The target was the protein component of ribonuclease P from Gemella, part of the enzyme that trims precursor tRNAs.

Target sequence: MKKEYRVKRSQDFDNIIRKKQSFANRQFVIYYQKNNLDHMRLGISVSKKLGKAFERNKIKRYIRETFKTRKELVKNYDIIVIARPGAKDMPFLEFGSSIDHVLKRSKLMKAKRS

Starting minibinder, 81 residues: QMEDLKEEFLEILDDVHEAAGDRKGLEKVVAHFNRWRTRFLAAVAQMKREGDPEAPFFFSMFKNMESAFLHDLSKAEALIQ

Predicted starting complex, target first:
Amino acid sequence: MKKEYRVKRSQDFDNIIRKKQSFANRQFVIYYQKNNLDHMRLGISVSKKLGKAFERNKIKRYIRETFKTRKELVKNYDIIVIARPGAKDMPFLEFGSSIDHVLKRSKLMKAKRS
Amino acid sequence: QMEDLKEEFLEILDDVHEAAGDRKGLEKVVAHFNRWRTRFLAAVAQMKREGDPEAPFFFSMFKNMESAFLHDLSKAEALIQ
């Protein structure tokens, strides 16, 4: 996932947190804010409770791969995705379903014909 | 240091969601937030002592993080029976 699609700056983090918009399922919590860009951006947090660095990096990689195919389908929002213990040891295909659930329930997917 | 503290804050927010409706769970989360708050403010104070021009920004960010925590905590507490 290219650098331009990443939430990295403390100012961007602050903007998202200040908005207080969130949604959670068993595997993920998302915090999100509409941005002024022509694309979405992604920040990823994986709790130290989910395992060692190797295990946490695997979860981060799965989240990045899931968003790689969705970045053109998501509205222009900055999104922080927090992996919860429920995501531990979850197969990659289930990451897709779970992330789609939080995105759809938060109305972050682009409309096809609206 | 600041990156680690931001990551820990996101863990605390997740813990609020996980403990929603659970009085004792939320008490533990509040205790964790208070310990984190002390460390975050100490880090901002250190930035001030070093003359870091970003110290006011990080103090402002702290206030936004505290506000977000209290917002989510209030929603989680409303679910206590």
């Amino acid at each position: 996932m290219k650098k331009e699609y990443r939430v990295k700056r403390s100012q961007d983090f602050d903007n998202i947190i200040r908005k207080k918009q969130s949604f959670a399922n068993r595997q993920f919590v998302i915090y999100y804010q509409k941005n002024n860009l022509d694309h979405m951006r992604l920040g990823i947090s994986v709790s130290k409770k989910l395992g060692k660095a190797f295990e946490r990096n695997k979860i981060k990689r799965y989240i990045r791969e899931t968003f790689k195919t969705r970045k053109e389908l998501v509205k222009n929002y900055d999104i922080i995705v927090i992996a919860r213990p429920g995501a531990k040891d979850m197969p990659f295909l289930e990451f897709g379903s779970s992330i789609d659930h939080v995105l759809k329930r938060s109305k972050l997917m682009k409309a096809k014909r609206s | 240091q600041m990156e680690d503290l931001k990551e820990e804050f996101l863990e605390i927010l997740d813990d609020v969601h996980e403990a929603a409706g659970d009085r004792k769970g939320l008490e533990k989360v509040v205790a964790h937030f208070n310990r984190w708050r002390t460390r975050f403010l100490a880090a901002v104070a250190q930035m001030k002592r070093e003359g870091d021009p970003e110290a006011p920004f990080f103090f402002s960010m702290f206030k936004n993080m505290e506000s977000a925590f209290l917002h989510d905590l209030s929603k989680a507490e409303a679910l206590i029976q």

The site combined a target helix bearing S10, F13, D14, I17 and K20 with strands bearing Y31, S45, I80 and I82, edged by the basic K49 and R84. Binder helix 1 reached across the strands, helix 3 lay mainly against the target helix, and helix 2 stood back. All structures came from models, and effects on binding were predicted from those interfaces rather than measured.

## Design 1: K6W, M61I

K6W with M61I likely disfavored complex formation, by a wide margin. In the starting binder, K6 on helix 1 hydrogen-bonded to target S10, and both it and M61 on helix 3 rested against target F13. The edited binder could not be placed reliably. A bulky indole or a branched isoleucine may have fitted poorly where flexible chains had been.

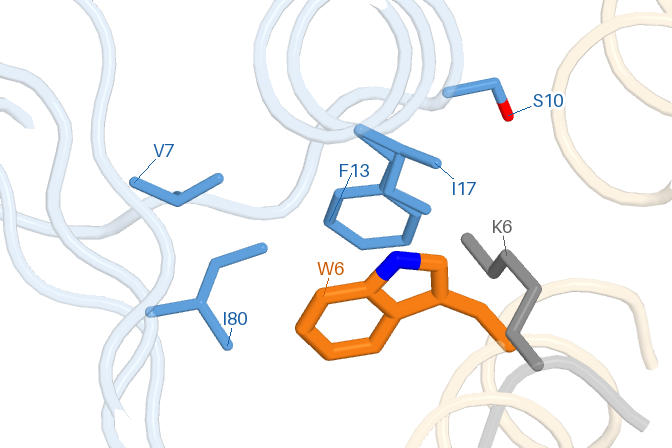
K6W near target S10, F13 and I17, with the old side chain gray, the new one orange and target residues blue. These views use one predicted model apiece and draw its polar contacts as dashes; the description keeps to bonds found in a majority of the models.

## Design 2: E3F, E11T

When E3F and E11T were applied to helix 1, predicted binding went down. Binder E3 had grazed target S10, and F3 found no lasting partner. Binder E11 had lain against target S47 and hydrogen-bonded to the K48 backbone, whereas T11 only brushed S47. Losing the carboxylate was a plausible cost, though neither edit was tested alone.

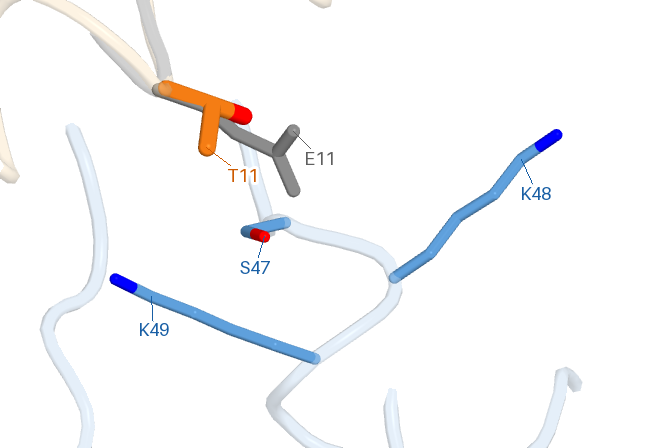
E11T beside target S47, K48 and K49.

## Design 3: D4E

D4E: predicted binding held steady versus the running best. This helix 1 position made no persistent target contact with either side chain, and the extra methylene preserved the charge. The edit was not kept.

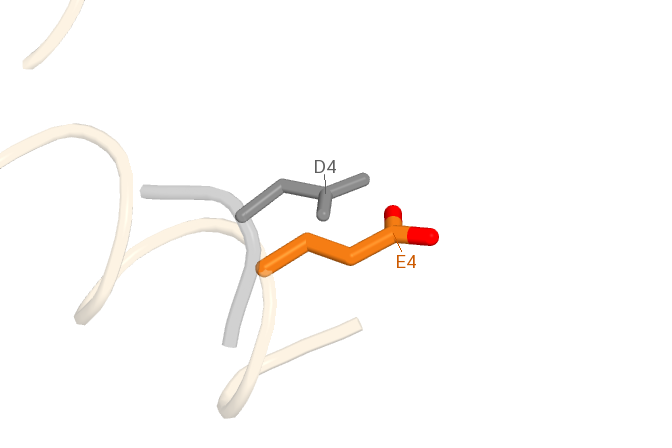
D4E, with no target residue near enough to draw.

## Design 4: K6L, L10M, E11I

K6L, L10M and E11I together likely disfavored complex formation strongly. Binder L10 had nestled among target F13, S45, I80 and I82, a mostly nonpolar patch suited to leucine, while binder K6 and E11 supplied hydrogen bonds on either side. No dependable bound arrangement emerged. Reshaping that packing while removing its polar flanks may have been too disruptive.

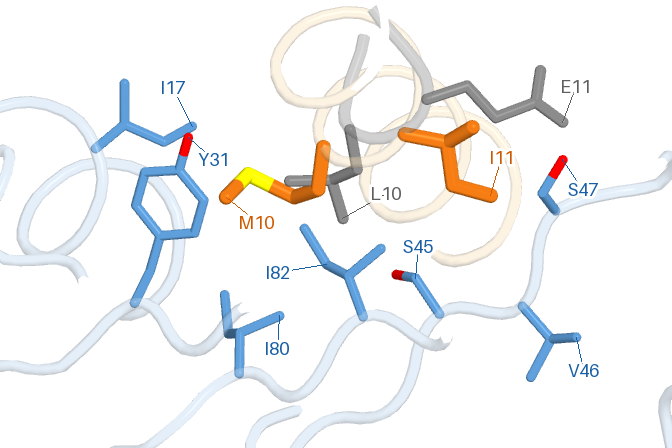
L10M and E11I among target S45, S47, I80 and I82.

## Design 5: L10F, H17M, F57H

When L10F, H17M and F57H were applied, predicted binding fell sharply. Binder H17 on helix 1 had touched target V29 and hydrogen-bonded to Y31, while binder F57 on helix 3 had covered target S10, Q11 and D14. The new complex was too uncertain to read. Crowding at position 10, a lost hydrogen bond and a more polar ring at 57 were all possible causes.

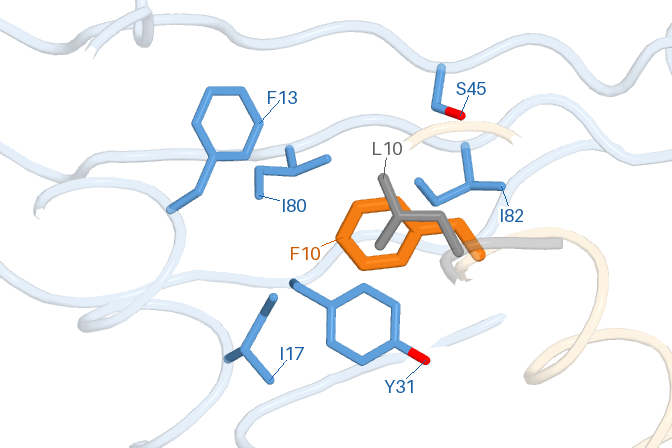
L10F among target F13, S45, I80 and I82.

## Design 6: W36F

W36F: predicted binding improved over the running best. Neither ring at this helix 2 position held a target contact, but binder E18 gained a salt bridge to target R84 and packing against P85. The smaller ring may have let the binder's helices settle differently. W36F was carried forward.

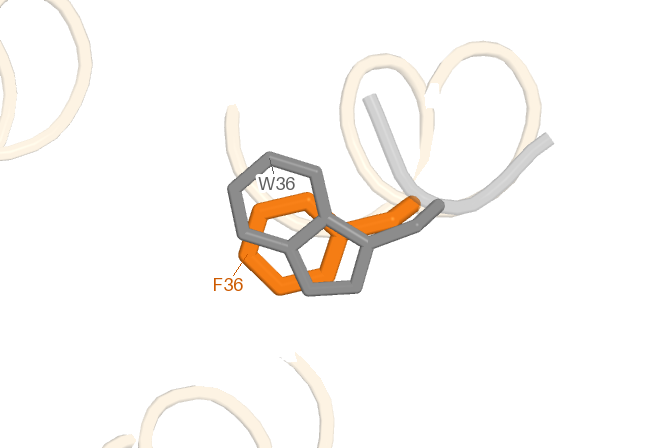
W36F, with no target residue close enough to show.

## Design 7: H71F

H71F likely left complex formation unaffected. Both rings at this helix 3 position leaned on target K20, suggesting that either could cover the lysine's hydrocarbon stem. Binder E18 lost its contact with target P85 at no evident net cost. The running best was unchanged.

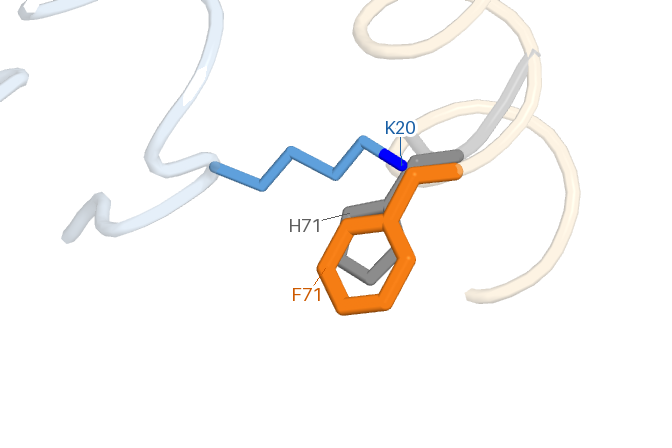
H71F next to target K20.

## Design 8: L13F

When L13F was applied to helix 1, predicted binding dropped steeply. The leucine had rested on target Y31, and the phenylalanine reached target I17 as well. However, binder D14 parted from target I82, binder H17 lost its hydrogen bond to target Y31, and binder E18 left target P85. The larger ring probably wedged this stretch of helix away from the site.

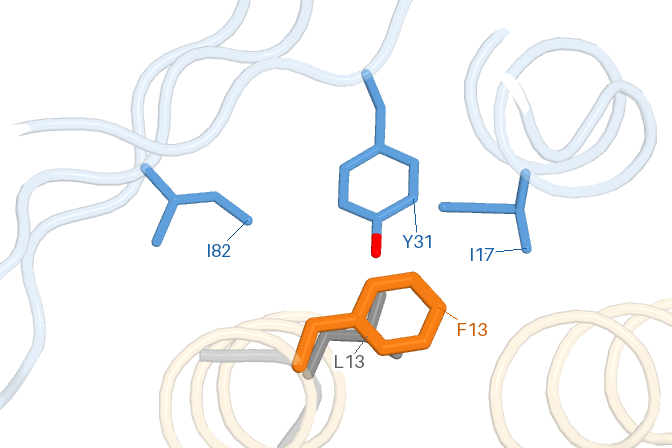
L13F among target I17, Y31 and I82.

## Design 9: L10I, D14H

L10I with D14H: predicted binding deteriorated versus the running best. Binder I10 kept target F13 and I82 but lost S45 and I80. At binder position 14, histidine retained target I82 and exchanged the R84 salt bridge for contact with S47. Hydrogen bonds from binder E7 and E11 also disappeared. Isoleucine's earlier branching may have filled the patch less well, though D14H could have shared the blame.

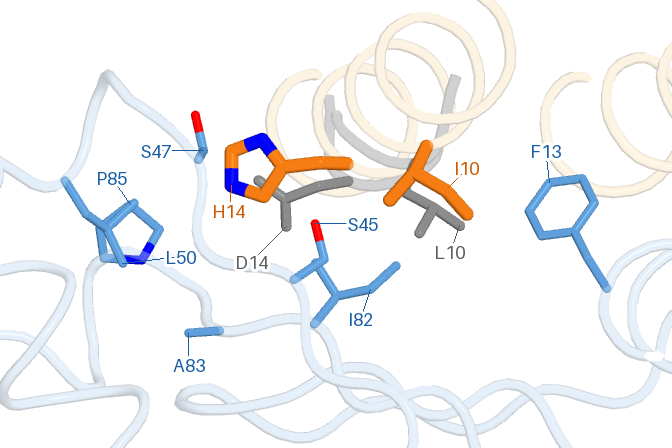
D14H and L10I near target F13, S45, S47 and I82.

## Design 10: H32R, R37K, A68L

H32R, R37K and A68L together likely favored complex formation, by a wide margin. On helix 3, binder A68 had only skimmed target I17 and K20, whereas L68 packed against them and Y31. Binder N64 and M65 also reached target I17, while binder F9 left it and binder D14 lost its salt bridge to target R84.

Positions 32 and 37 on helix 2 had no stable target contact before or after. Fuller nonpolar packing was the visible change, but this design could not establish it as the cause. All three edits were carried forward.

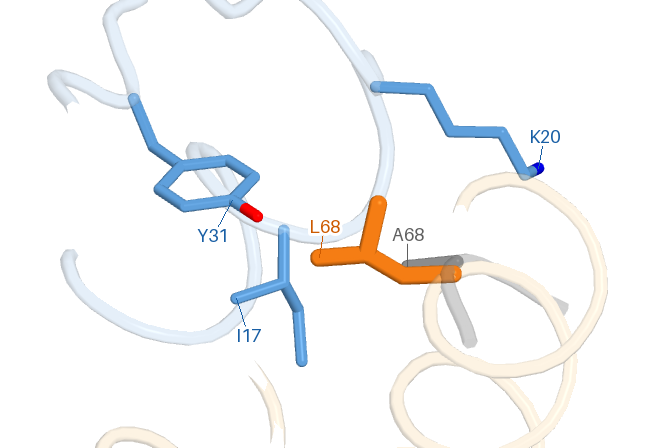
A68L beside target I17, K20 and Y31.

## Design 11: E11D, D14L

When E11D and D14L were applied, predicted binding went up. Binder E11 had by now only rested on target S47, while the shorter D11 hydrogen-bonded to it and formed a salt bridge with target K49. Binder L14 kept the aspartate's contact with target I82 and added R84, plausibly suiting the isoleucine and the arginine's nonpolar stem. Binder R32 came close to the like-charged target K49, a possible penalty. Both edits were kept, their separate contributions unknown.

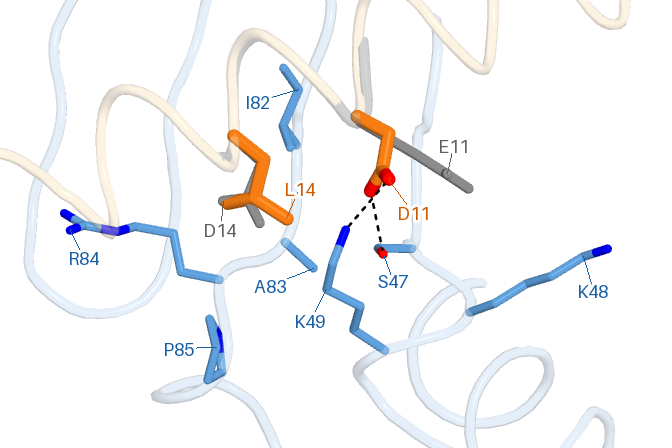
D14L and E11D near target S47, K49, I82 and R84.

## Design 12: K6M

K6M: predicted binding held level with the running best. Methionine stayed against target F13 and replaced the hydrogen bond to S10 with packing, and binder M61 also reached target S10. A long, flexible chain seemed to matter more here than charge. K6 was retained.

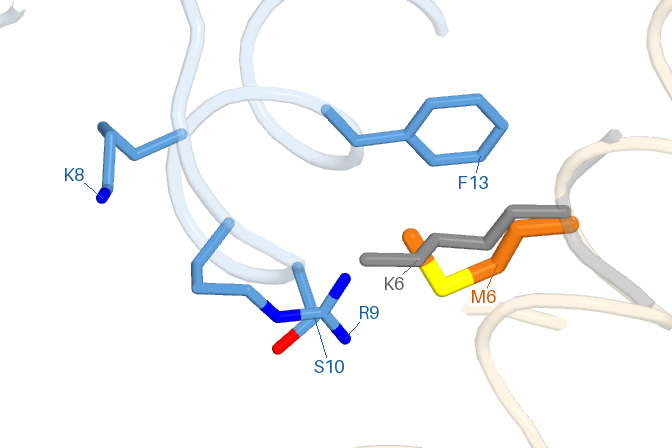
K6M near target K8, R9, S10 and F13.

## Design 13: E18Y, S67D, D72V

E18Y, S67D and D72V together likely disfavored complex formation. Binder Y18 gave up the glutamate's salt bridge to target R84 and its contact with P85. On helix 3, V72 scarcely met target Y31, to which D72 had hydrogen-bonded. Binder D67 turned a hydrogen bond with target K20 into a salt bridge, and binder E7 regained its hydrogen bond to target S45, but the losses apparently outweighed these gains.

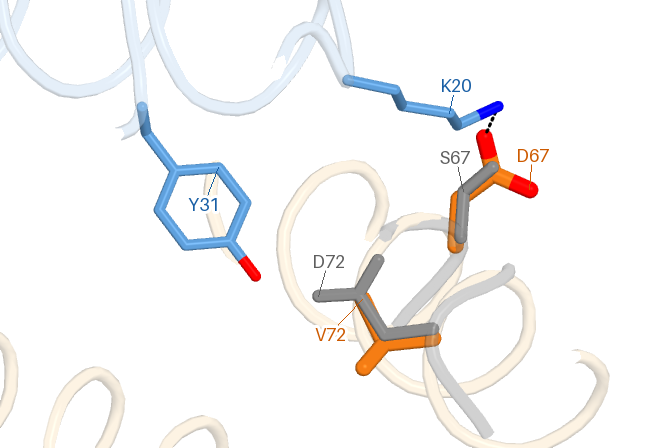
S67D and D72V beside target K20 and Y31.

## Design 14: K6M, A31K

When K6M and A31K were applied, predicted binding stayed flat. Binder M6 again lay against target S10 and F13, and position 31 on helix 2 engaged the target with neither side chain. Binder H17 recovered its hydrogen bond to target Y31 without evident benefit. Neither edit was kept.

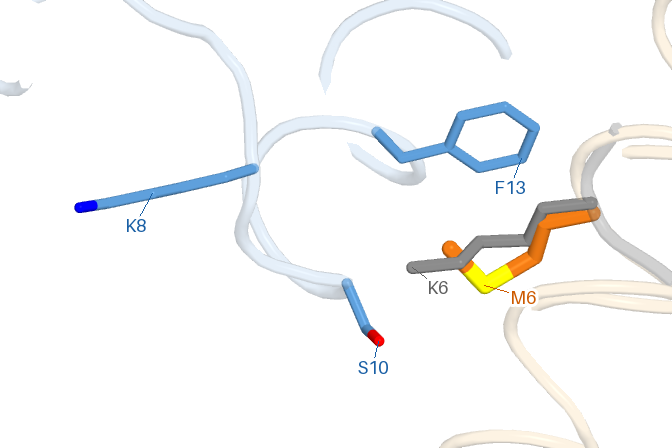
K6M beside target K8, S10 and F13.

## Design 15: L68A

L68A: predicted binding held steady versus the running best. Returning to alanine removed the contact with target Y31 and left only glancing contact with I17 and K20. Leucine therefore appeared dispensable in this background, and the contacts left the large gain of design 10 unexplained. L68 stayed in the running best.

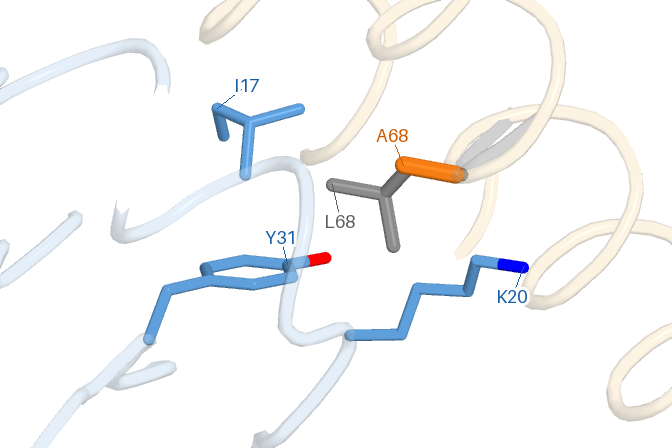
L68A near target I17, K20 and Y31.

## Design 16: D15G

D15G likely left complex formation unaffected. Glycine removed this helix 1 position's salt bridge to target K49, and binder D11 lost its bridge to the same lysine, while binder H17 regained its hydrogen bond to target Y31. Charge pairing with K49 may have been worth little, or its loss may have been offset. The edit was not kept.

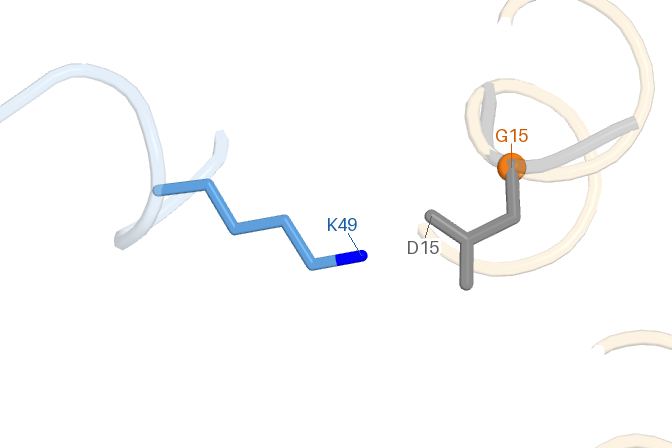
D15G next to target K49.

## The overall best

Design 11 was the overall best, carrying E11D, D14L, H32R, W36F, R37K and A68L. Its interface was modelled with confidence, and its predicted binding was far better than that of the start.

Final sequence: QMEDLKEEFLDILLDVHEAAGDRKGLEKVVARFNRFKTRFLAAVAQMKREGDPEAPFFFSMFKNMESLFLHDLSKAEALIQ

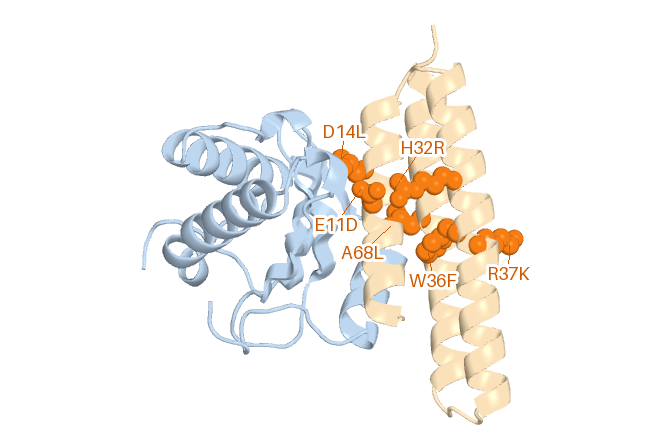
The whole final complex, with the target pale blue, the binder pale orange and side chains that differ from the start as orange spheres.

## What this target wanted

The predictions favored closely fitted aliphatic side chains along binder helix 1: L10 against target F13, I80 and I82, L13 against Y31, and L14 against I82 and R84. Acids flanked them, with binder D11 at target S47 and K49 and binder E18 at target R84, although D11 and L14 were favored only as a pair. Binder position 6 accepted lysine or methionine, and behind the interface phenylalanine was preferred to tryptophan at 36.

On helix 3, the favored design kept nonpolar F57, M61 and M65 against the target helix, and D72 as a hydrogen-bond partner for target Y31. Binder positions 68 and 71 tolerated the changes tried, as did 15 on helix 1.

The clearest thing to avoid was phenylalanine at binder position 13. Predicted binding also fell in every combination that replaced L10, removed the acid at 11, put tryptophan at 6 with isoleucine at 61, or removed the acids at 18 and 72, though none of those edits was tested alone.